# Editing a minibinder against a nuclear transport factor 2 family protein

The target is a nuclear transport factor 2 family protein from Pseudomonadota.

Target sequence: MNVQDHTAIAELAQTYFDALYEGDAAKFEAIFHADGYLHSNGGNAYAHMDVPTYLNVVRNREAPAARGEARADEVLGISFLSPTLAILTTREVFLPKLFTDVLVVVKFGDDWKIVSKAWDFTMIDQK

Starting binder sequence: GKKPFRAYFDIKQFTKEQREELADVVLEKAGIKSDKRREELLKVLNKYGELSDGIKVIIRISSEDGKLTAQVREEDLKTGERKEETVKID

The two are predicted to dock like this:
Amino acid sequence: MNVQDHTAIAELAQTYFDALYEGDAAKFEAIFHADGYLHSNGGNAYAHMDVPTYLNVVRNREAPAARGEARADEVLGISFLSPTLAILTTREVFLPKLFTDVLVVVKFGDDWKIVSKAWDFTMIDQK
Amino acid sequence: GKKPFRAYFDIKQFTKEQREELADVVLEKAGIKSDKRREELLKVLNKYGELSDGIKVIIRISSEDGKLTAQVREEDLKTGERKEETVKID
């Protein structure tokens, strides 16, 4: 692991959280590979979509920021598996759910892009 | 041109030499030219980068309007116990 690559993923994590909170499809587009894929069986309901579909979902949903939700973002870990392959694990609140994400991040030239996202969630107290 | 900088670092993955390099990278991105602040930042990075193997540490470094802070989150991998503190790098 070198400092520049770790720093790139460190900044990518912040951008990812900002994109989620703000509902900013452009920020997601900047950090996801265009051919990336997302999937989950959270709540025992299988979901899957490509990045272009996800960007449209983001554009058409109400963002947590628009609802004034409190922000609770967390990086659980960054693991370099090779010079060009890393795993970024995260946790974030998008009420009424607490999400745990696994992000597969791959280096293309000088850029790191998310090529795959899988997630699960738990329900959190809404009082 | 200086701009806001925010990033999450898994600091225990860094060697001592890499933490010195990271301090320089952070200050450059934050637009800060201060030997004192570099020294204070490096003290924080070393302190948490050298915690025992049973402790996981993520540091969120934030810079805005010349203010530099480190939000440190620790997790004891055996117990799952967590603690968090914020350190200002003046």
């Amino acid at each position: 692991m070198n400092v520049q690559d770790h720093t790139a993923i460190a900044e990518l994590a912040q951008t990812y959280f900002d994109a989620l909170y703000e509902g900013d499809a452009a920020k997601f587009e900047a950090i996801f590979h265009a051919d990336g894929y997302l999937h989950s069986n959270g709540g025992n309901a299988y979901a899957h979509m490509d990045v272009p579909t996800y960007l449209n979902v983001v554009r058409n949903r109400e963002a947590p920021a628009a609802r004034g939700e409190a922000r609770a973002d967390e990086v659980l870990g960054i693991s370099f598996l090779s010079p060009t392959l890393a795993i970024l694990t995260t946790r974030e609140v998008f009420l009424p759910k607490l999400f745990t994400d696994v992000l597969v991040v791959v280096k293309f030239g000088d850029d790191w892009k998310i090529v795959s996202k899988a997630w699960d969630f738990t329900m959190i107290d809404q009082k | 041109g200086k701009k806001p900088f925010r990033a999450y670092f898994d600091i225990k993955q860094f060697t001592k030499e890499q933490r010195e390099e990271l301090a320089d990278v952070v200050l450059e991105k934050a637009g800060i030219k201060s030997d004192k602040r570099r020294e204070e930042l490096l003290k924080v990075l070393n302190k948490y980068g050298e915690l025992s193997d049973g402790i996981k540490v993520i540091i969120r470094i934030s810079s805005e309007d010349g203010k530099l802070t480190a939000q440190v989150r620790e997790e004891d991998l055996k117990t799952g116990e967590r603690k968090e503190e914020t350190v200002k790098i003046d």

Every structure and effect on binding described here is a computed prediction, not a measurement.

## The binder's first two strands

Is R6->V/Y8->R/F9->A/I58->K likely to strengthen binding over the starting binder?

Result: No, it is predicted to weaken it greatly. The model cannot place this mutant reliably, so the starting binder remains the template, the best design so far. There, R6 lies against target Q14, Y8 against target Q14, F17 and V75, F9 against target T7 and A10, and I58 against target V75. Losing two rings and bringing charges toward this largely nonpolar patch may explain the drop, though no single edit can be blamed.

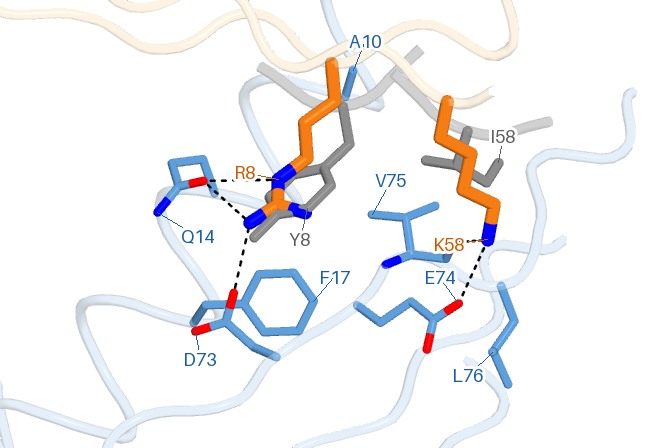
Y8->R and I58->K are shown with target A10, Q14, F17 and V75, with old side chains in gray, new ones in orange and target residues in blue. Here and below, any dashes link polar atoms that lie close in one sampled model; some don't hold up in repeat predictions, and the text doesn't count them.

In deciding what to keep, should we expect the I58->L mutant to bind worse than the template?

Result: No, it should bind about the same, and the template stays. On the binder's second strand, leucine leans on target L76 instead of V75. Binder Y8 loses its backbone hydrogen bond to target A10 and its contact with Q14, but picks up target D73 and E74. The exchanges appear to balance.

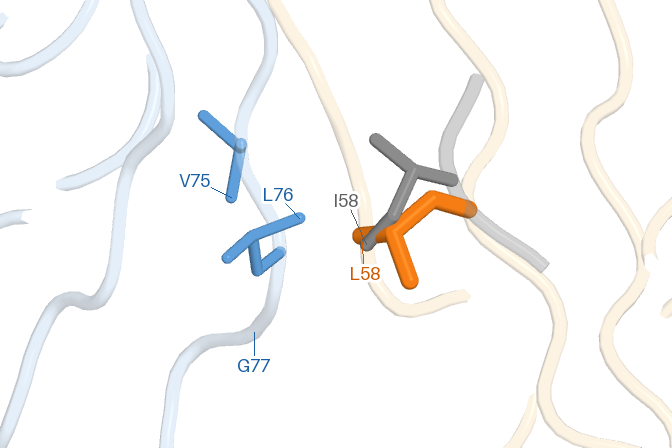
I58->L is shown beside target V75, L76 and G77.

Does Y8->W favour binding or disfavour it?

Result: It is predicted to favour it strongly, and this mutant becomes the template. Like tyrosine, tryptophan on the first strand touches target Q14, F17 and V75 and makes a backbone hydrogen bond with A10. It also reaches target A13, D73 and E74 and hydrogen bonds to Q14. Binder D10 gains a hydrogen bond to the target I78 backbone, while binder Q13 stops packing against target H6. The larger ring probably better fills the space between the target's helix and strand.

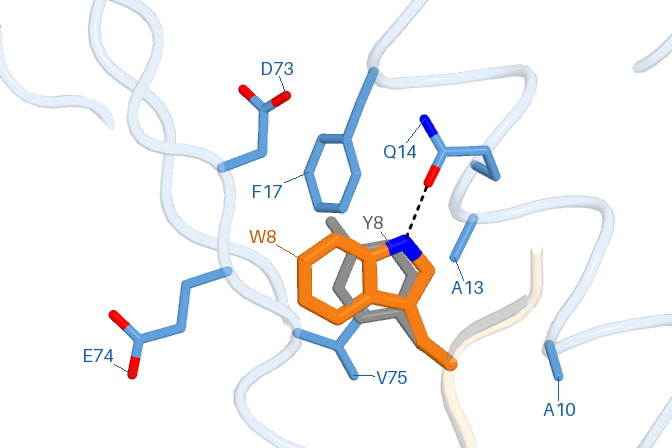
Y8->W is shown among target A10, A13, Q14, F17, D73, E74 and V75.

Does K56->Q weaken the interaction between the binder and the target?

Result: No, the modelled interaction is essentially unaffected, and K56 is kept. Both residues hydrogen bond from the second strand to the backbone of target L76, so the positive charge seems dispensable.

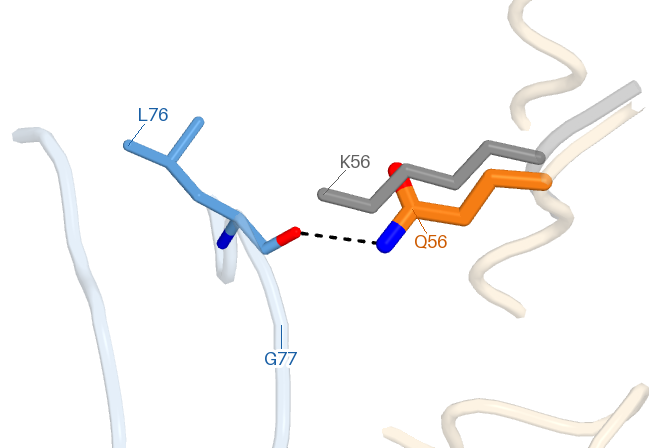
K56->Q is shown next to target L76 and G77.

Is the R6->Y/W8->I/K56->Y/R73->K mutant worth pursuing for binding?

Result: No, it is predicted to bind much worse, with no dependable docked structure. In the template, R6 meets target Q14, K56 bonds to target L76, and R73, on the third strand, forms a salt bridge with target E74. Isoleucine is unlikely to cover the broad surface that W8 does, which makes it a suspect, but the four edits are not separated.

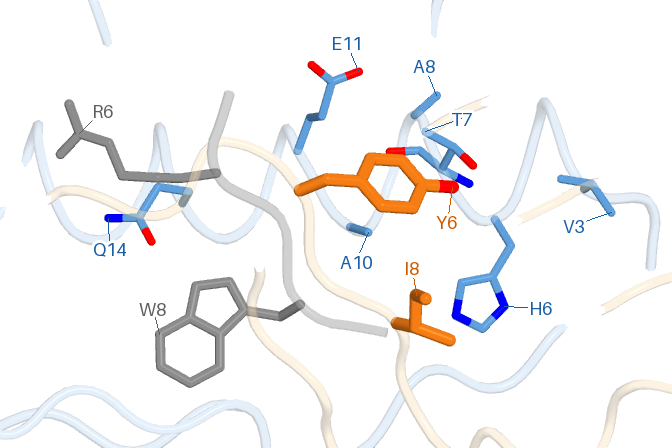
W8->I and R6->Y, laid onto the earlier design's pose, are shown with target H6, T7, A10, E11 and Q14.

## The loop, the helix and the surrounding strands

Does F5->L/F14->L/E21->L/R82->M compromise binding relative to the template?

Result: Yes, the prediction is that it does. L5 still touches target E11 and L21 still touches target V3. In the loop after the first strand, L14 keeps target M1 and H6 but lets go of V3, and on the fourth strand M82 gives up arginine's salt bridge to target E74. Either loss could matter, and new packing by binder D10 and Q13 does not appear to compensate.

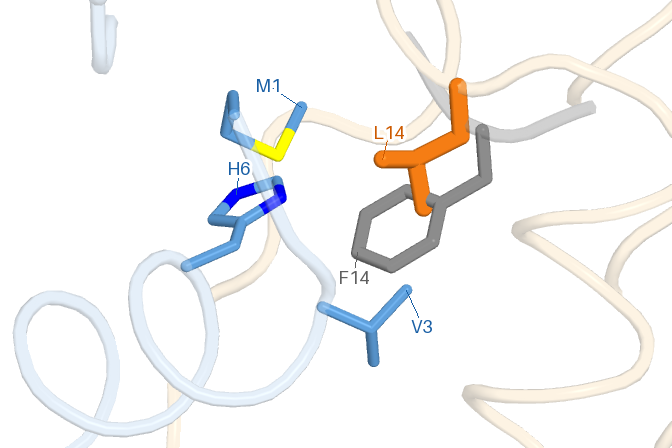
F14->L is shown with target M1, V3 and H6.

Is D10->E/L22->F/K29->R/I58->Q likely to strengthen binding?

Result: No, it probably weakens it. E10 keeps its hydrogen bonds to target H6 and I78. On the binder's first helix, F22 still meets target V3, and R29 keeps the salt bridge to target E11 but loses lysine's packing on T7 and E11. Q58 swaps packing against target V75 for a hydrogen bond to its backbone. Binder W8 loses its backbone bond with target A10 and its contact with A13, a disturbance that may outweigh several new contacts with target H6.

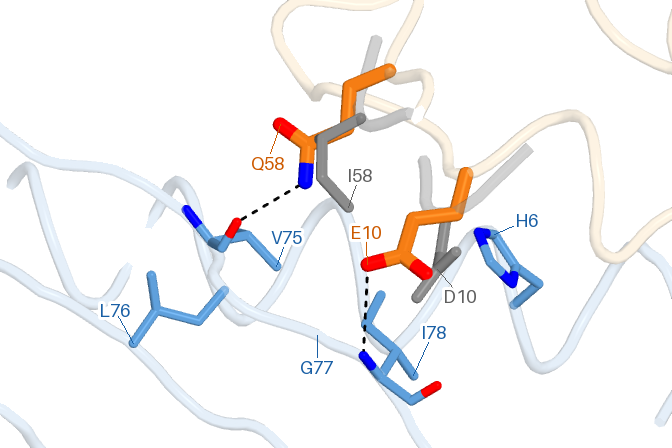
D10->E and I58->Q are shown with target H6, V75, L76, G77 and I78.

Should the F9->I mutant be expected to bind worse than the template?

Result: Yes, its predicted binding is worse. Phenylalanine on the first strand rests against target T7 and A10, whereas isoleucine only grazes target H6 and A10. These small helix residues probably need a long, flat side chain to cover them.

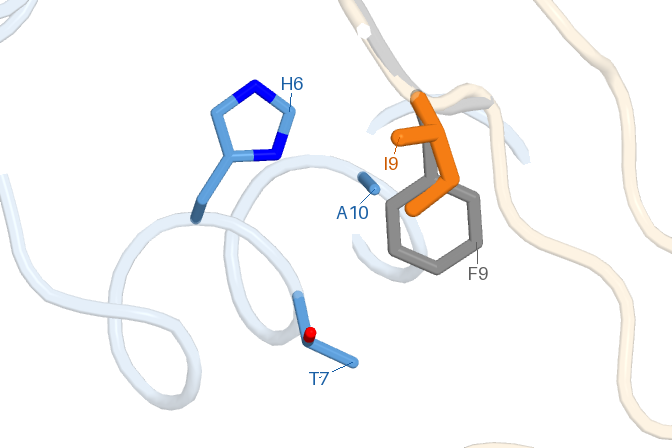
F9->I is shown facing target H6, T7 and A10.

Does S62->I favour binding or disfavour it?

Result: Neither, the prediction suggests, so the template stands. Neither residue at this second-strand position makes a lasting contact with the target, so the added nonpolar surface seems to go unused.

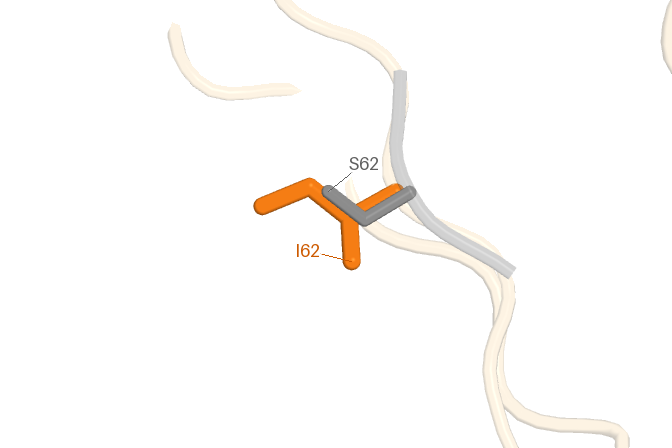
S62->I is shown with no target residue close enough to draw.

Does R82->T weaken the interaction?

Result: Yes, the modelled interaction weakens. Short, neutral threonine loses the salt bridge to target E74, and binder D10 loses its bond to the target I78 backbone. Although R82 sits near the like charge of target R91, its attraction to E74 apparently counts for more.

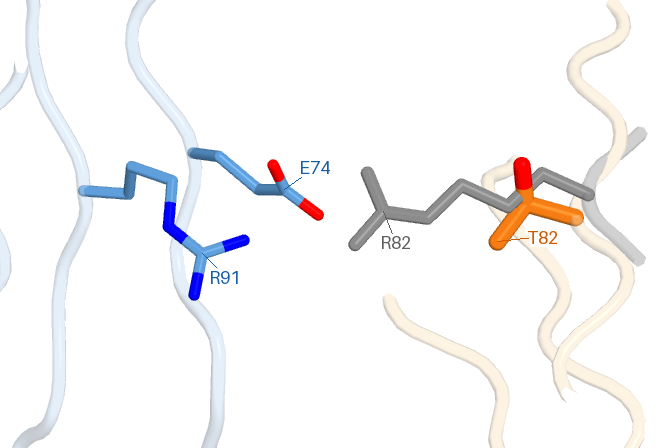
R82->T is shown with target E74 and R91.

## Around target Q14 and V75

Is the R6->Y/E21->Q/V25->I/R60->S mutant worth pursuing?

Result: No, it is expected to bind far worse. Y6 still lies against target Q14, Q21 against target V3, and I25, like valine, only skims the target's first helix. On the second strand, S60 loses arginine's hydrogen bond to target Q14, and the bond from binder D10 to target I78 also goes. R60->S is a plausible cause, but these few changes do not fully explain so large a drop.

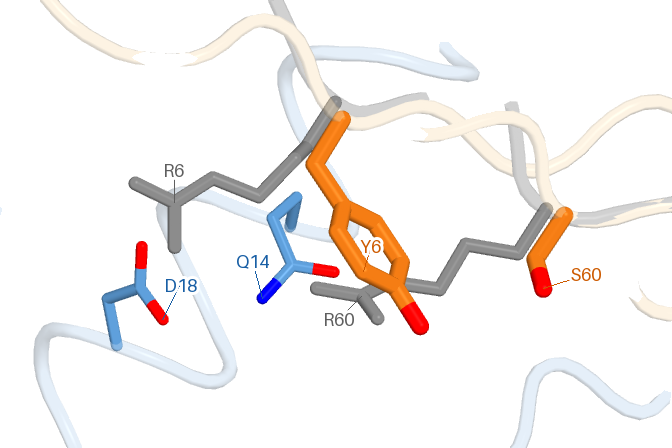
R6->Y and R60->S are shown near target Q14 and D18.

Does A7->T/W8->F/K56->R/I58->R compromise binding relative to the template?

Result: Yes, severely, according to the prediction. Of tryptophan's many partners, F8 retains only target V75. Binder T7 hardly reaches target A10, where alanine sat against both A10 and E11, and R58 only brushes target V75 and L76. R56 keeps the bond to target L76, but binder F5, F9 and D10 all lose contacts. The whole first strand seems to sit less snugly, though the responsible edit is uncertain.

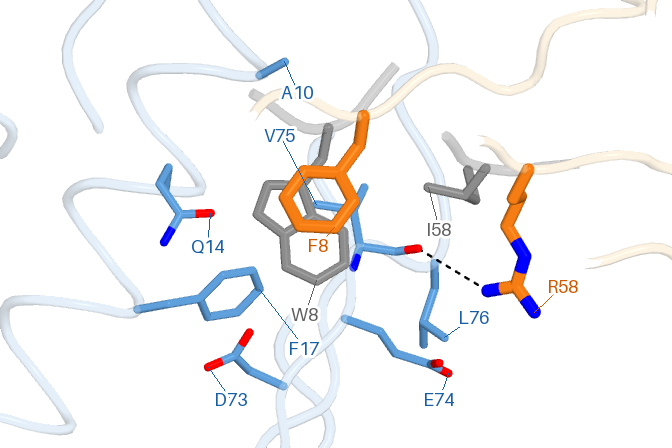
W8->F and I58->R are shown with target A10, Q14, F17, V75 and L76.

Is I58->W likely to strengthen binding?

Result: No, it probably weakens it a great deal. Tryptophan touches more of the target than isoleucine, adding G77 and I78 to V75. However, binder W8 loses its hydrogen bonds with target A10 and Q14 and its packing on A13. The bulky ring seems to unseat W8, costing more than its own contacts bring.

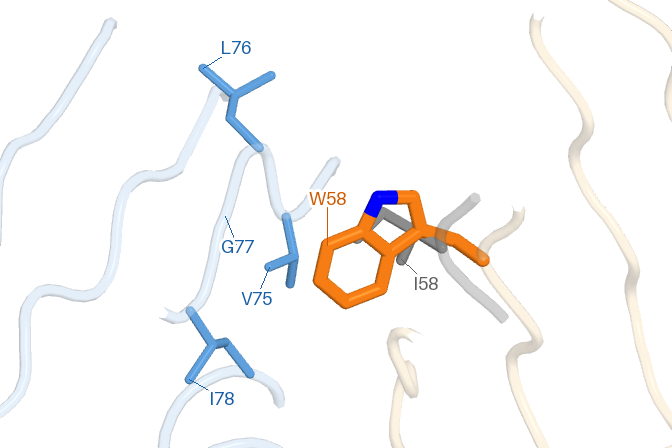
I58->W is shown against target V75, L76, G77 and I78.

## Along the target's first helix

In choosing what to keep, should we expect F5->Y/R6->K/F9->Y/R37->Q to bind worse than the template?

Result: No, it should bind better, and it becomes the template with all four edits. Y5 adds a hydrogen bond to its packing on target E11. Y9 keeps target T7 and A10, reaches H6 and hydrogen bonds to T7, although binder K29 no longer packs on T7. K6 touches target Q14 as arginine did, and position 37, on the second helix, makes no regular target contact either way. The two new hydroxyls plausibly help by pairing with polar target side chains, but neither is tested alone.

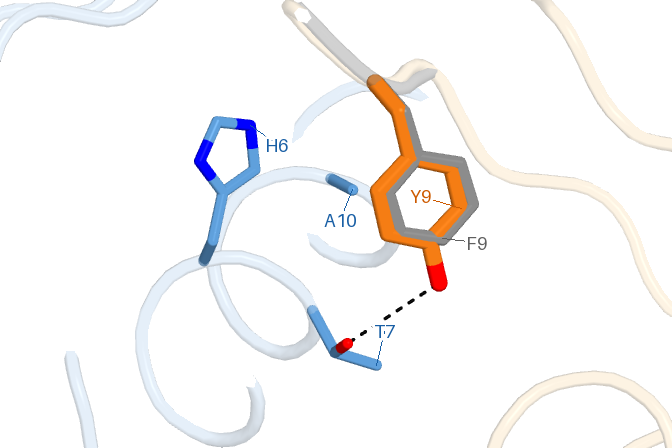
F9->Y is shown with target H6, T7 and A10.

Does Y9->F/L22->V/K29->M/R73->E favour binding or disfavour it?

Result: It is predicted to disfavour it heavily, and no convincing complex emerges. The edits remove the Y9 hydroxyl, shorten the side chain facing target V3, take away the charge paired with target E11, and put an acid near target E74. Earlier templates dock with F9, so the missing hydroxyl is unlikely to be the whole explanation.

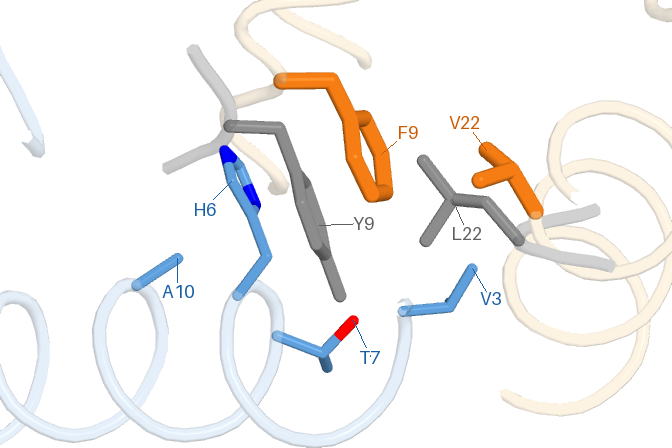
Y9->F and L22->V are shown with target V3, H6, T7 and A10.

Does Y9->K/F14->L/E21->H/R73->H weaken the interaction?

Result: Yes, the predicted interaction is far weaker, and the binder's placement is uncertain. In the template, Y9 and F14 together cover target M1, V3, H6, T7 and A10, while E21 meets target V3 and R73 just reaches target E74. Removing both rings may leave the start of the target's helix poorly covered, though the individual effects are unknown.

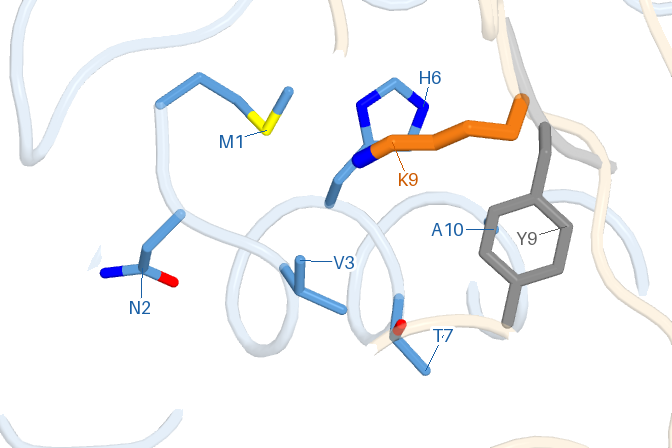
Y9->K, laid onto the earlier design's pose, is shown with target V3, H6, T7 and A10.

## Beside the target's strand

Is the D10->M mutant worth pursuing for binding?

Result: No, it is expected to bind worse. At the end of the first strand, methionine keeps the backbone hydrogen bond to target H6 and packs against target H6, G77 and I78, but loses aspartate's bond to the I78 backbone. Neighbouring binder Y9 also loses its contact with target H6 and its bond to T7. The extra packing seems a poor trade for these interactions.

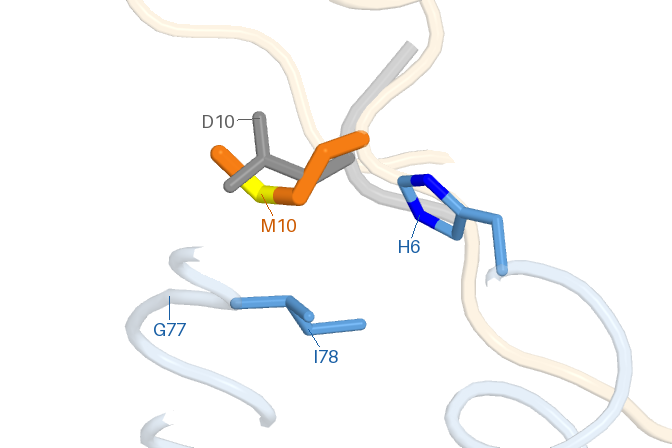
D10->M is shown with target H6, G77 and I78.

Does E21->N/K29->Y/I58->W/R82->K compromise binding relative to the template?

Result: Yes, the predicted loss is large, and the model finds no trustworthy arrangement. I58->W is strongly unfavourable alone on the previous template, so it may account for much of this. K29->Y also removes the charge paired with target E11, while the shorter N21 and K82 may reach target V3 and E74 less well.

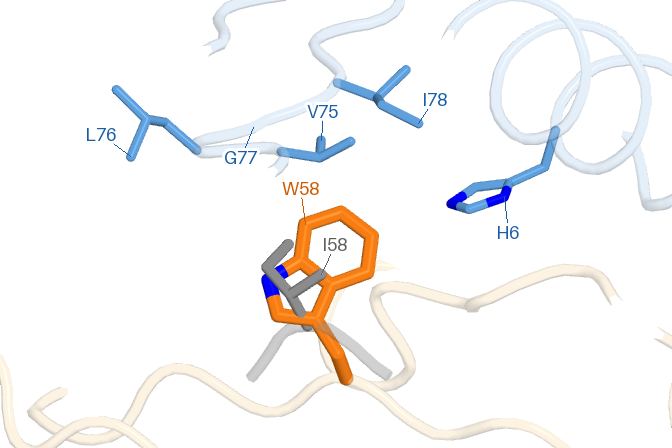
I58->W is shown with target H6, V75, L76, G77 and I78.

Is K56->Y likely to strengthen binding?

Result: No, it probably weakens it. Tyrosine keeps the hydrogen bond to the target L76 backbone and adds packing on that residue, and binder Q13 regains contact with target H6. Yet the bonds from binder Y9 to target T7 and from binder D10 to target I78 disappear. Since glutamine is tolerated here, the rigid ring may be shifting the interface.

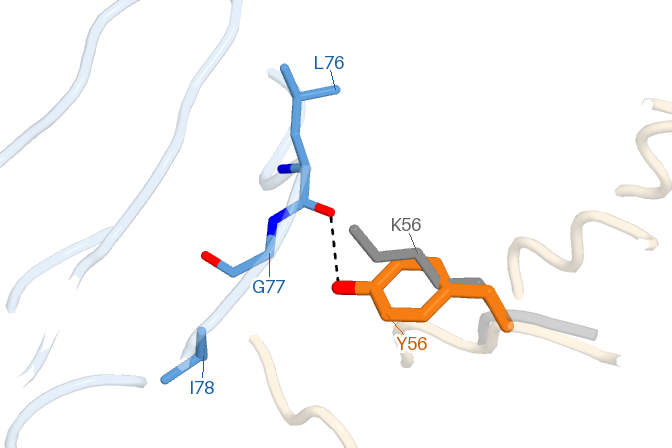
K56->Y is shown with target L76, G77 and I78.

## The interface as a whole

The best design carries Y8->W together with F5->Y/R6->K/F9->Y/R37->Q. Its interface is modelled with confidence, and it is predicted to bind far better than the starting binder.

Final binder sequence: GKKPYKAWYDIKQFTKEQREELADVVLEKAGIKSDKQREELLKVLNKYGELSDGIKVIIRISSEDGKLTAQVREEDLKTGERKEETVKID

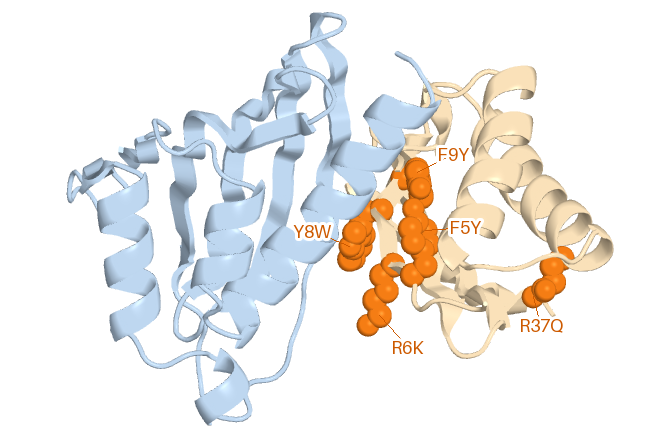
The whole final complex is shown with the target in pale blue, the binder in pale orange and side chains that differ from the start as orange spheres.

The predictions favour a binder whose first strand carries the interface. Tryptophan at position 8, spanning target A13, Q14, F17 and D73 to V75, gives the clearest gain. Position 9 suits an aromatic ring over target T7 and A10. Tyrosines at 5 and 9 add hydrogen bonds to target E11 and T7, though their benefit is seen only within a group of edits. Aspartate at 10 bonds to the target I78 backbone.

Around that strand, the predictions favour isoleucine or leucine at 58, lysine or glutamine at 56 for the target L76 backbone, and arginine at 82 for target E74. Less certain, because they change only in combination, are binder A7 against target A10, binder F14 and L22 over target V3, binder K29 opposite target E11 and binder R60 reaching target Q14.

The predictions argue against giving up the rings at 8 or 9, placing bulky aromatics at 56 or 58, putting methionine at 10 and removing the charge at 82. Extra contacts at one position tend not to pay when they disturb the hold of binder residues 8 to 10.